User: Which surface does this 64-residue minibinder cover on its target, a tetratricopeptide repeat protein from Rhizobium?

Target: MNAVGYYYQNGIGTKEDQTIARNWFQKAADAGSAAGALNLAWYYENGKDQDQAVAFQYYKKSAELNSASGRFALGRFYDDGLGTAVNRQEAIKWYLRAMDTGYNRAAYRLAFAYDATFSSDNAAENILLAMRQGDRQIADELKAFSPFTRTALKRSLLRRGLYNGPLDDEIDQPLKSALENYAMTYGG

Starting binder: MSEQAKAYKEFGSMILGFYKKSKFKDKDFFKELFESSQETAEELGIDIEEEVQELEEAFDEAMQ

Model: Two binder helices cover a largely helical surface, running from the target's Trp24 and Phe25 past Asn39 and Trp42 to Ser69 and Tyr103. All structures here are modeled, so every effect on binding is a prediction, not a measurement.

User: True or false: relative to the start, the binder edits Met14Ile, Phe18Gln and Lys25Tyr would favor binding.

Model: False; they are predicted to disfavor it. Binder residues 14 and 18 still touch target Trp42, but Gln18 loses phenylalanine's contact with target Asn46. Tyr25 reaches target Tyr108 and Asp135, whereas lysine had no steady partner. Losing an aromatic ring beside Trp42 may outweigh that, though no edit is isolated. The start remains the running best.

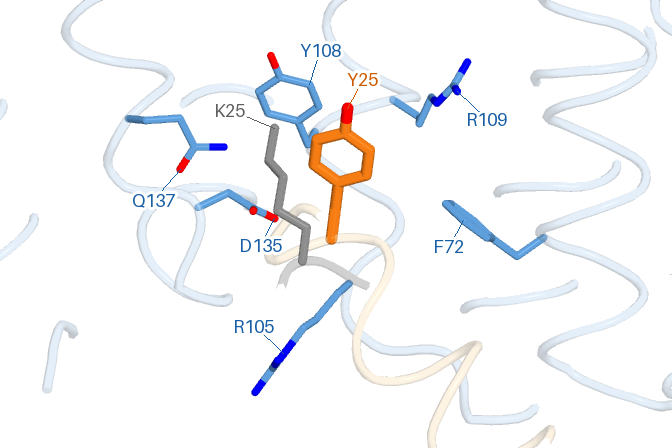
Lys25Tyr near target Tyr108 and Asp135, with the old binder overlaid on the new pose, the old side chain gray, the new orange and target residues blue. In every panel, a dashed line is a polar contact in that particular model; some don't hold up in repeat predictions, and the text doesn't count them.

User: Does Leu33Phe disrupt association with the target?

Model: Yes, predicted association is severely disrupted. Binder Leu33 nestles against target Leu38, Asn39 and Trp42, and with phenylalanine the candidate cannot be placed reliably. The ring is probably too bulky for that space.

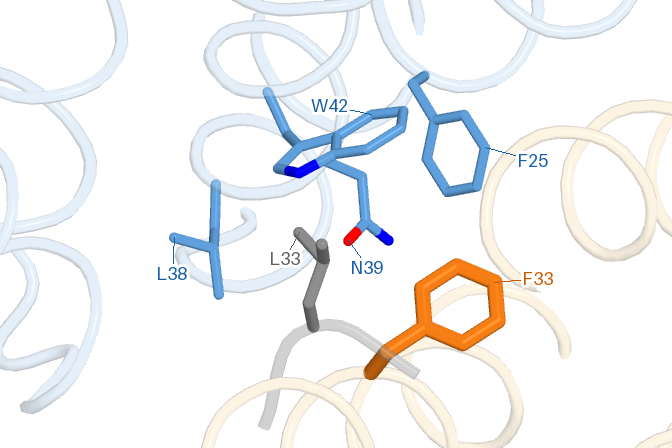
Leu33Phe among target Leu38, Asn39 and Trp42.

User: Does Asp26Ile tend to improve or spoil binding?

Model: It is predicted to spoil it badly. Binder Asp26 only grazes target Phe72 and Tyr103, yet this candidate has no dependable bound arrangement. The contacts don't explain why.

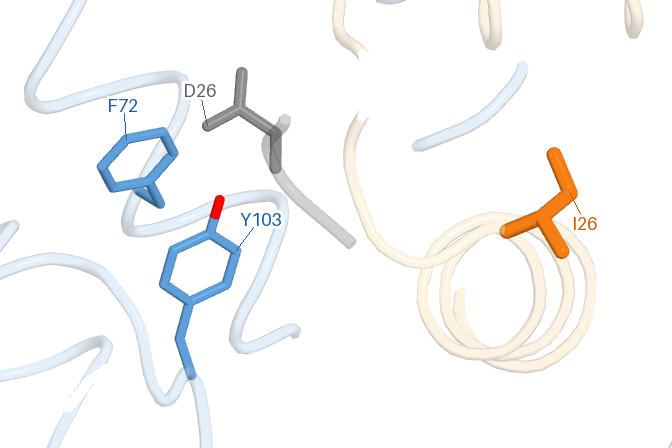
Asp26Ile overlaid on the earlier pose, near target Phe72 and Tyr103.

User: Tell me whether Lys25Tyr with Thr40Ile leaves binding better or worse than the running best.

Model: Neither; modeled binding looks about equal, so the pair is dropped. Binder Ile40 keeps threonine's contacts with target Trp24 and Phe25 and adds Ala28 and Ala35, while binder Tyr25 hydrogen-bonds to target Glu45 and Arg76. Binder Asp28 loses contacts around target Tyr103, perhaps offsetting those additions.

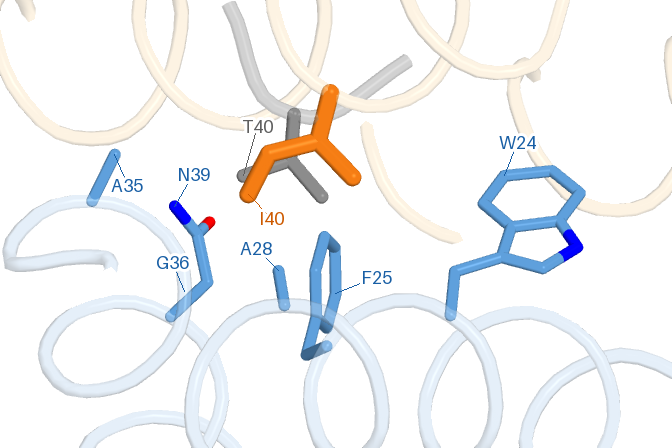
Thr40Ile beside target Trp24, Phe25, Ala28 and Ala35.

User: Is binding gained or reduced with Glu3Met and Ile46Val?

Model: Neither; predicted binding is about unchanged. Binder Met3 trades a like-charge approach to target Glu16 for contact with Ile20, and Val46 touches target Trp24 as isoleucine did. That repulsion may matter little so near the binder's end.

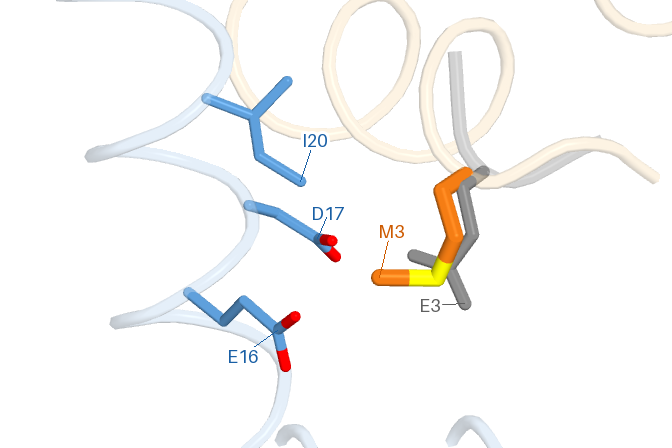
Glu3Met near target Glu16, Asp17 and Ile20.

User: True or false: Thr40Ile with Leu44Glu would favor binding.

Model: True, by prediction, and this candidate becomes the running best. Binder Ile40 again adds target Ala28 and Ala35, a nonpolar setting suited to isoleucine. Binder Glu44 stays against target Trp24 and turns leucine's simple contact with target Lys27 into a salt bridge. Either edit, or both, could be responsible.

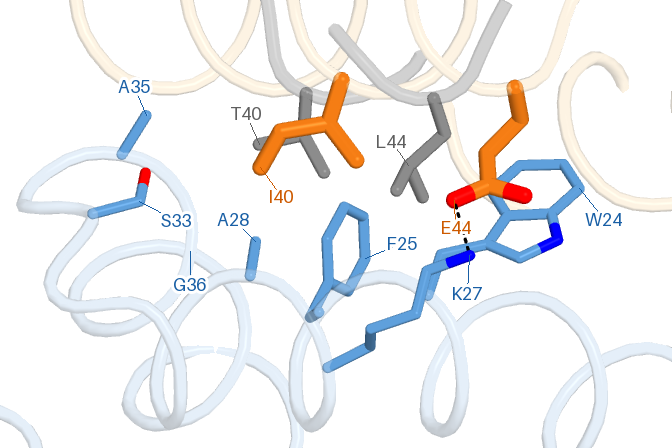
Thr40Ile and Leu44Glu near target Trp24, Lys27, Ala28 and Ala35.

User: Do Gln4Met, Met14Gln and Phe24Ile disrupt association?

Model: Yes, modeled association suffers greatly. Binder Met4 keeps target Trp24, but Gln14 puts a polar amide against target Trp42 and loses Gly47. Binder Ile24 lacks the backbone hydrogen bond that Phe24 made to target Arg105. The blame cannot be assigned to one edit.

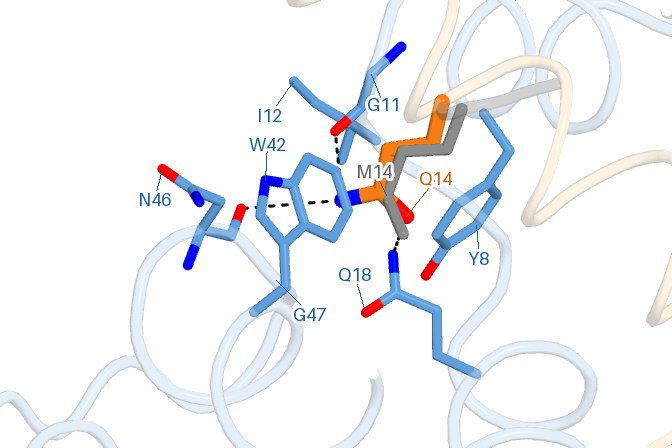
Met14Gln beside target Trp42, Asn46 and Gly47.

User: Does Phe29Lys tend to improve or spoil binding?

Model: It is expected to spoil it severely. Binder Phe29 rests on target Leu38, Trp42 and Ser69. With lysine the binder shifts, leaving the new positive charge near target Arg76. Lost hydrophobic packing and charge repulsion plausibly both contribute.

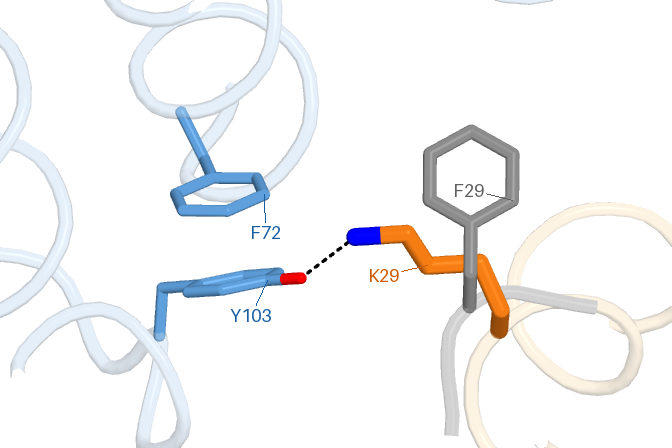
Phe29Lys near target Phe72 and Tyr103, with the old binder overlaid on the new pose.

User: Tell me whether Phe11Leu with Phe24Lys leaves binding better or worse.

Model: Far worse, as predicted. Binder Phe11 touches target Ala21, Phe25, Trp42 and Tyr43, while leucine reaches only Phe25. Binder Lys24 retains the backbone bond to target Arg105, so an underfilled aromatic pocket is the likelier cause, though unproven.

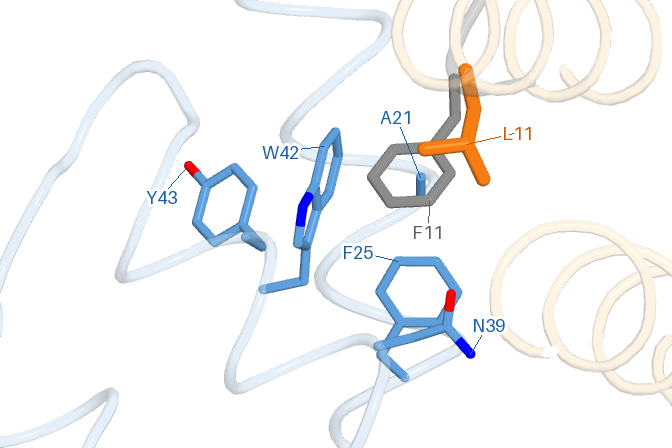
Phe11Leu among target Ala21, Phe25, Trp42 and Tyr43.

User: Is binding gained or reduced with Tyr8Phe?

Model: Predicted binding is gained, and Phe8 joins the running best. Either ring lies against target Trp24, and removing the hydroxyl may suit that nonpolar contact. Elsewhere, binder Phe24 gains target Tyr108 while other contacts disappear, so the explanation is uncertain.

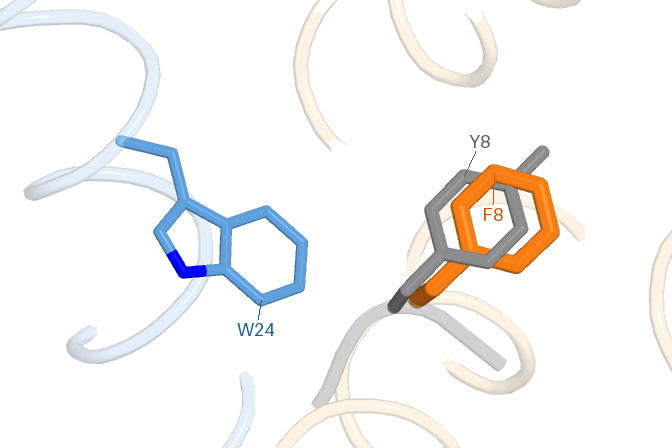
Tyr8Phe beside target Trp24.

User: True or false: relative to the running best, Lys25Tyr alone would favor binding.

Model: False; it is predicted to disfavor binding. The tyrosine hydrogen-bonds to target Glu45 and Arg76, but binder residues 24 and 25 lose their backbone bonds to target Arg105, and binder Phe24 leaves target Tyr108. The new contacts seem not to repay those losses.

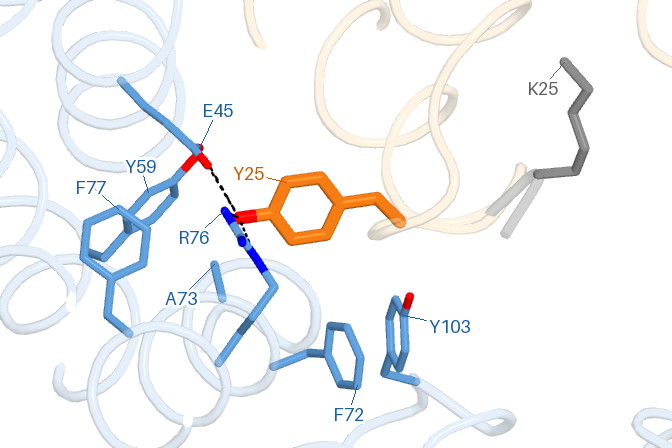
Lys25Tyr near target Glu45, Phe72 and Arg76, with the old binder overlaid on the new pose.

User: Do Phe11Trp, Phe24Pro and Lys25Tyr disrupt association?

Model: No, computed association is promoted, and all three enter the running best. Binder Trp11 keeps phenylalanine's pocket contacts and adds a hydrogen bond to target Asn39; its indole offers both a larger surface and a donor.

Binder Pro24 leaves target Arg105 and sits against Gly134 and Asp135. Binder Tyr25 lies against target Tyr108 and Arg109, with backbone bonds to Tyr103 and Asp135. Proline's rigidity may help position it, but no edit earns separate credit.

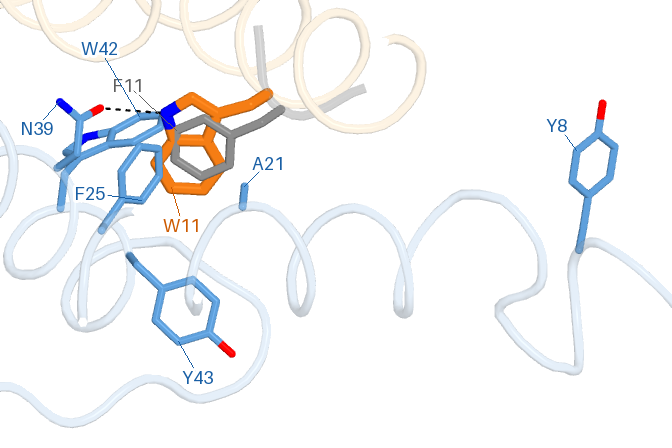
Phe11Trp among target Phe25, Asn39, Trp42 and Tyr43.

User: Does Tyr25Lys with Ser37Phe tend to improve or spoil binding?

Model: The pair spoils predicted binding badly. Binder Lys25 gives up tyrosine's packing and backbone bonds, only brushing the target. Binder Phe37 touches target Phe25 as serine did, but may crowd the pocket, since binder Trp11 loses packing against target Asn39. Either change could be costly.

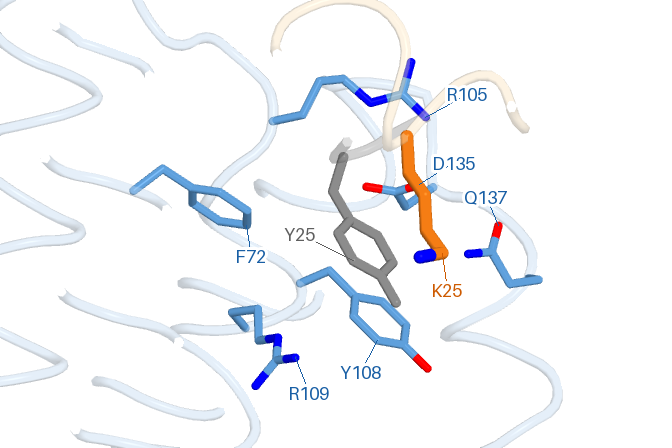
Tyr25Lys near target Arg105, Tyr108, Arg109 and Asp135.

User: Tell me whether Lys6Glu leaves binding better or worse.

Model: Neither; modeled binding is about equal, and binder Lys6 stays. Its salt bridge to target Asp17 gives way to two neighboring negative charges, suggesting that this pairing contributes little.

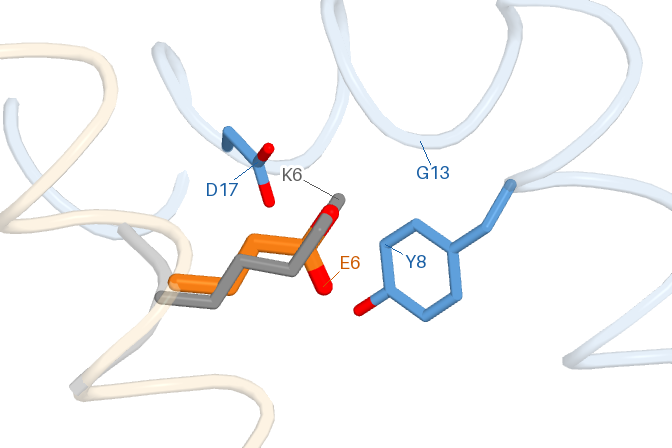
Lys6Glu near target Gly13 and Asp17.

User: Is binding gained or reduced with Gln4Phe?

Model: Reduced, in the prediction. Binder Phe4 keeps glutamine's contact with target Trp24 and adds Ile20, but distant binder Pro24 loses target Gly134 and Asp135. Extra bulk at one end may unsettle the other.

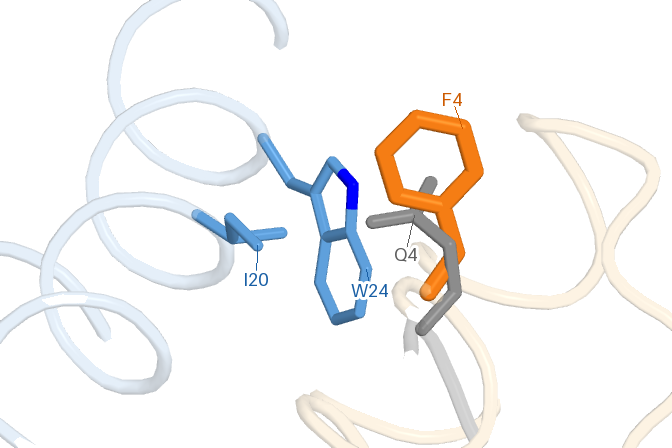
Gln4Phe beside target Ile20 and Trp24.

User: True or false: Leu33Gln would favor binding.

Model: False; it is expected to disfavor binding. Glutamine keeps target Trp42 but loses leucine's contacts with Leu38 and Asn39. Together with the phenylalanine result, this suggests a site suited to a medium-sized nonpolar side chain.

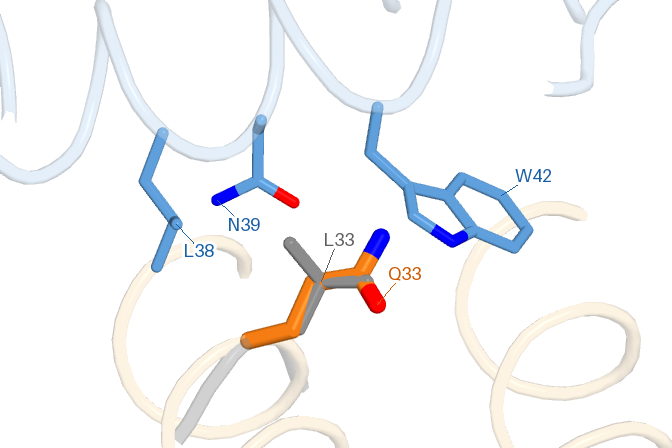
Leu33Gln beside target Leu38, Asn39 and Trp42.

User: Does Glu39Lys disrupt association?

Model: No, predicted association is essentially unaffected. Binder Glu39 merely skims target Ala35, and lysine finds no lasting partner, so charge here probably matters little.

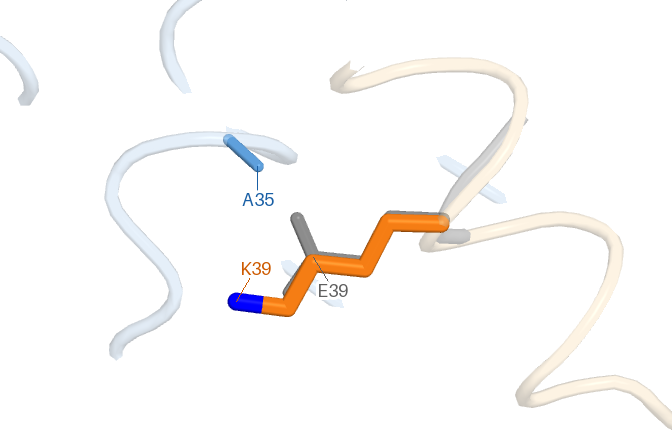
Glu39Lys near target Ala35.

User: Which candidate is best overall?

Model: The one carrying Tyr8Phe, Phe11Trp, Phe24Pro, Lys25Tyr, Thr40Ile and Leu44Glu. It is predicted to bind far better than the start, with a confidently modeled interface.

Final binder: MSEQAKAFKEWGSMILGFYKKSKPYDKDFFKELFESSQEIAEEEGIDIEEEVQELEEAFDEAMQ

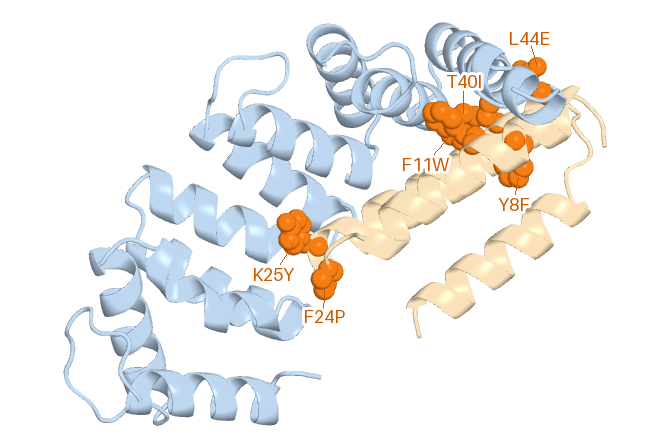
The final complex, with the target pale blue, the binder pale orange and side chains that differ from the start as orange spheres.

User: What does this target want from a binder?

Model: The predictions favor a hydrophobic core around target Trp42, with a large aromatic at binder position 11, phenylalanine at 29 and leucine at 33. Around target Trp24 they favor binder Phe8 and the pairing of Ile40 with Glu44, whose charge complements target Lys27. Near target Asp135, binder Pro24 and Tyr25 are favored in combination with Trp11, but the tyrosine alone is not.

They argue against a ring or polar amide at binder position 33, lysine at 29, isoleucine replacing Asp26 and phenylalanine at 4. Less certainly, because those edits come in groups, they discourage shrinking residue 11, making 14 or 18 polar and enlarging 37. Charge reversals at binder positions 6 and 39 appear tolerated.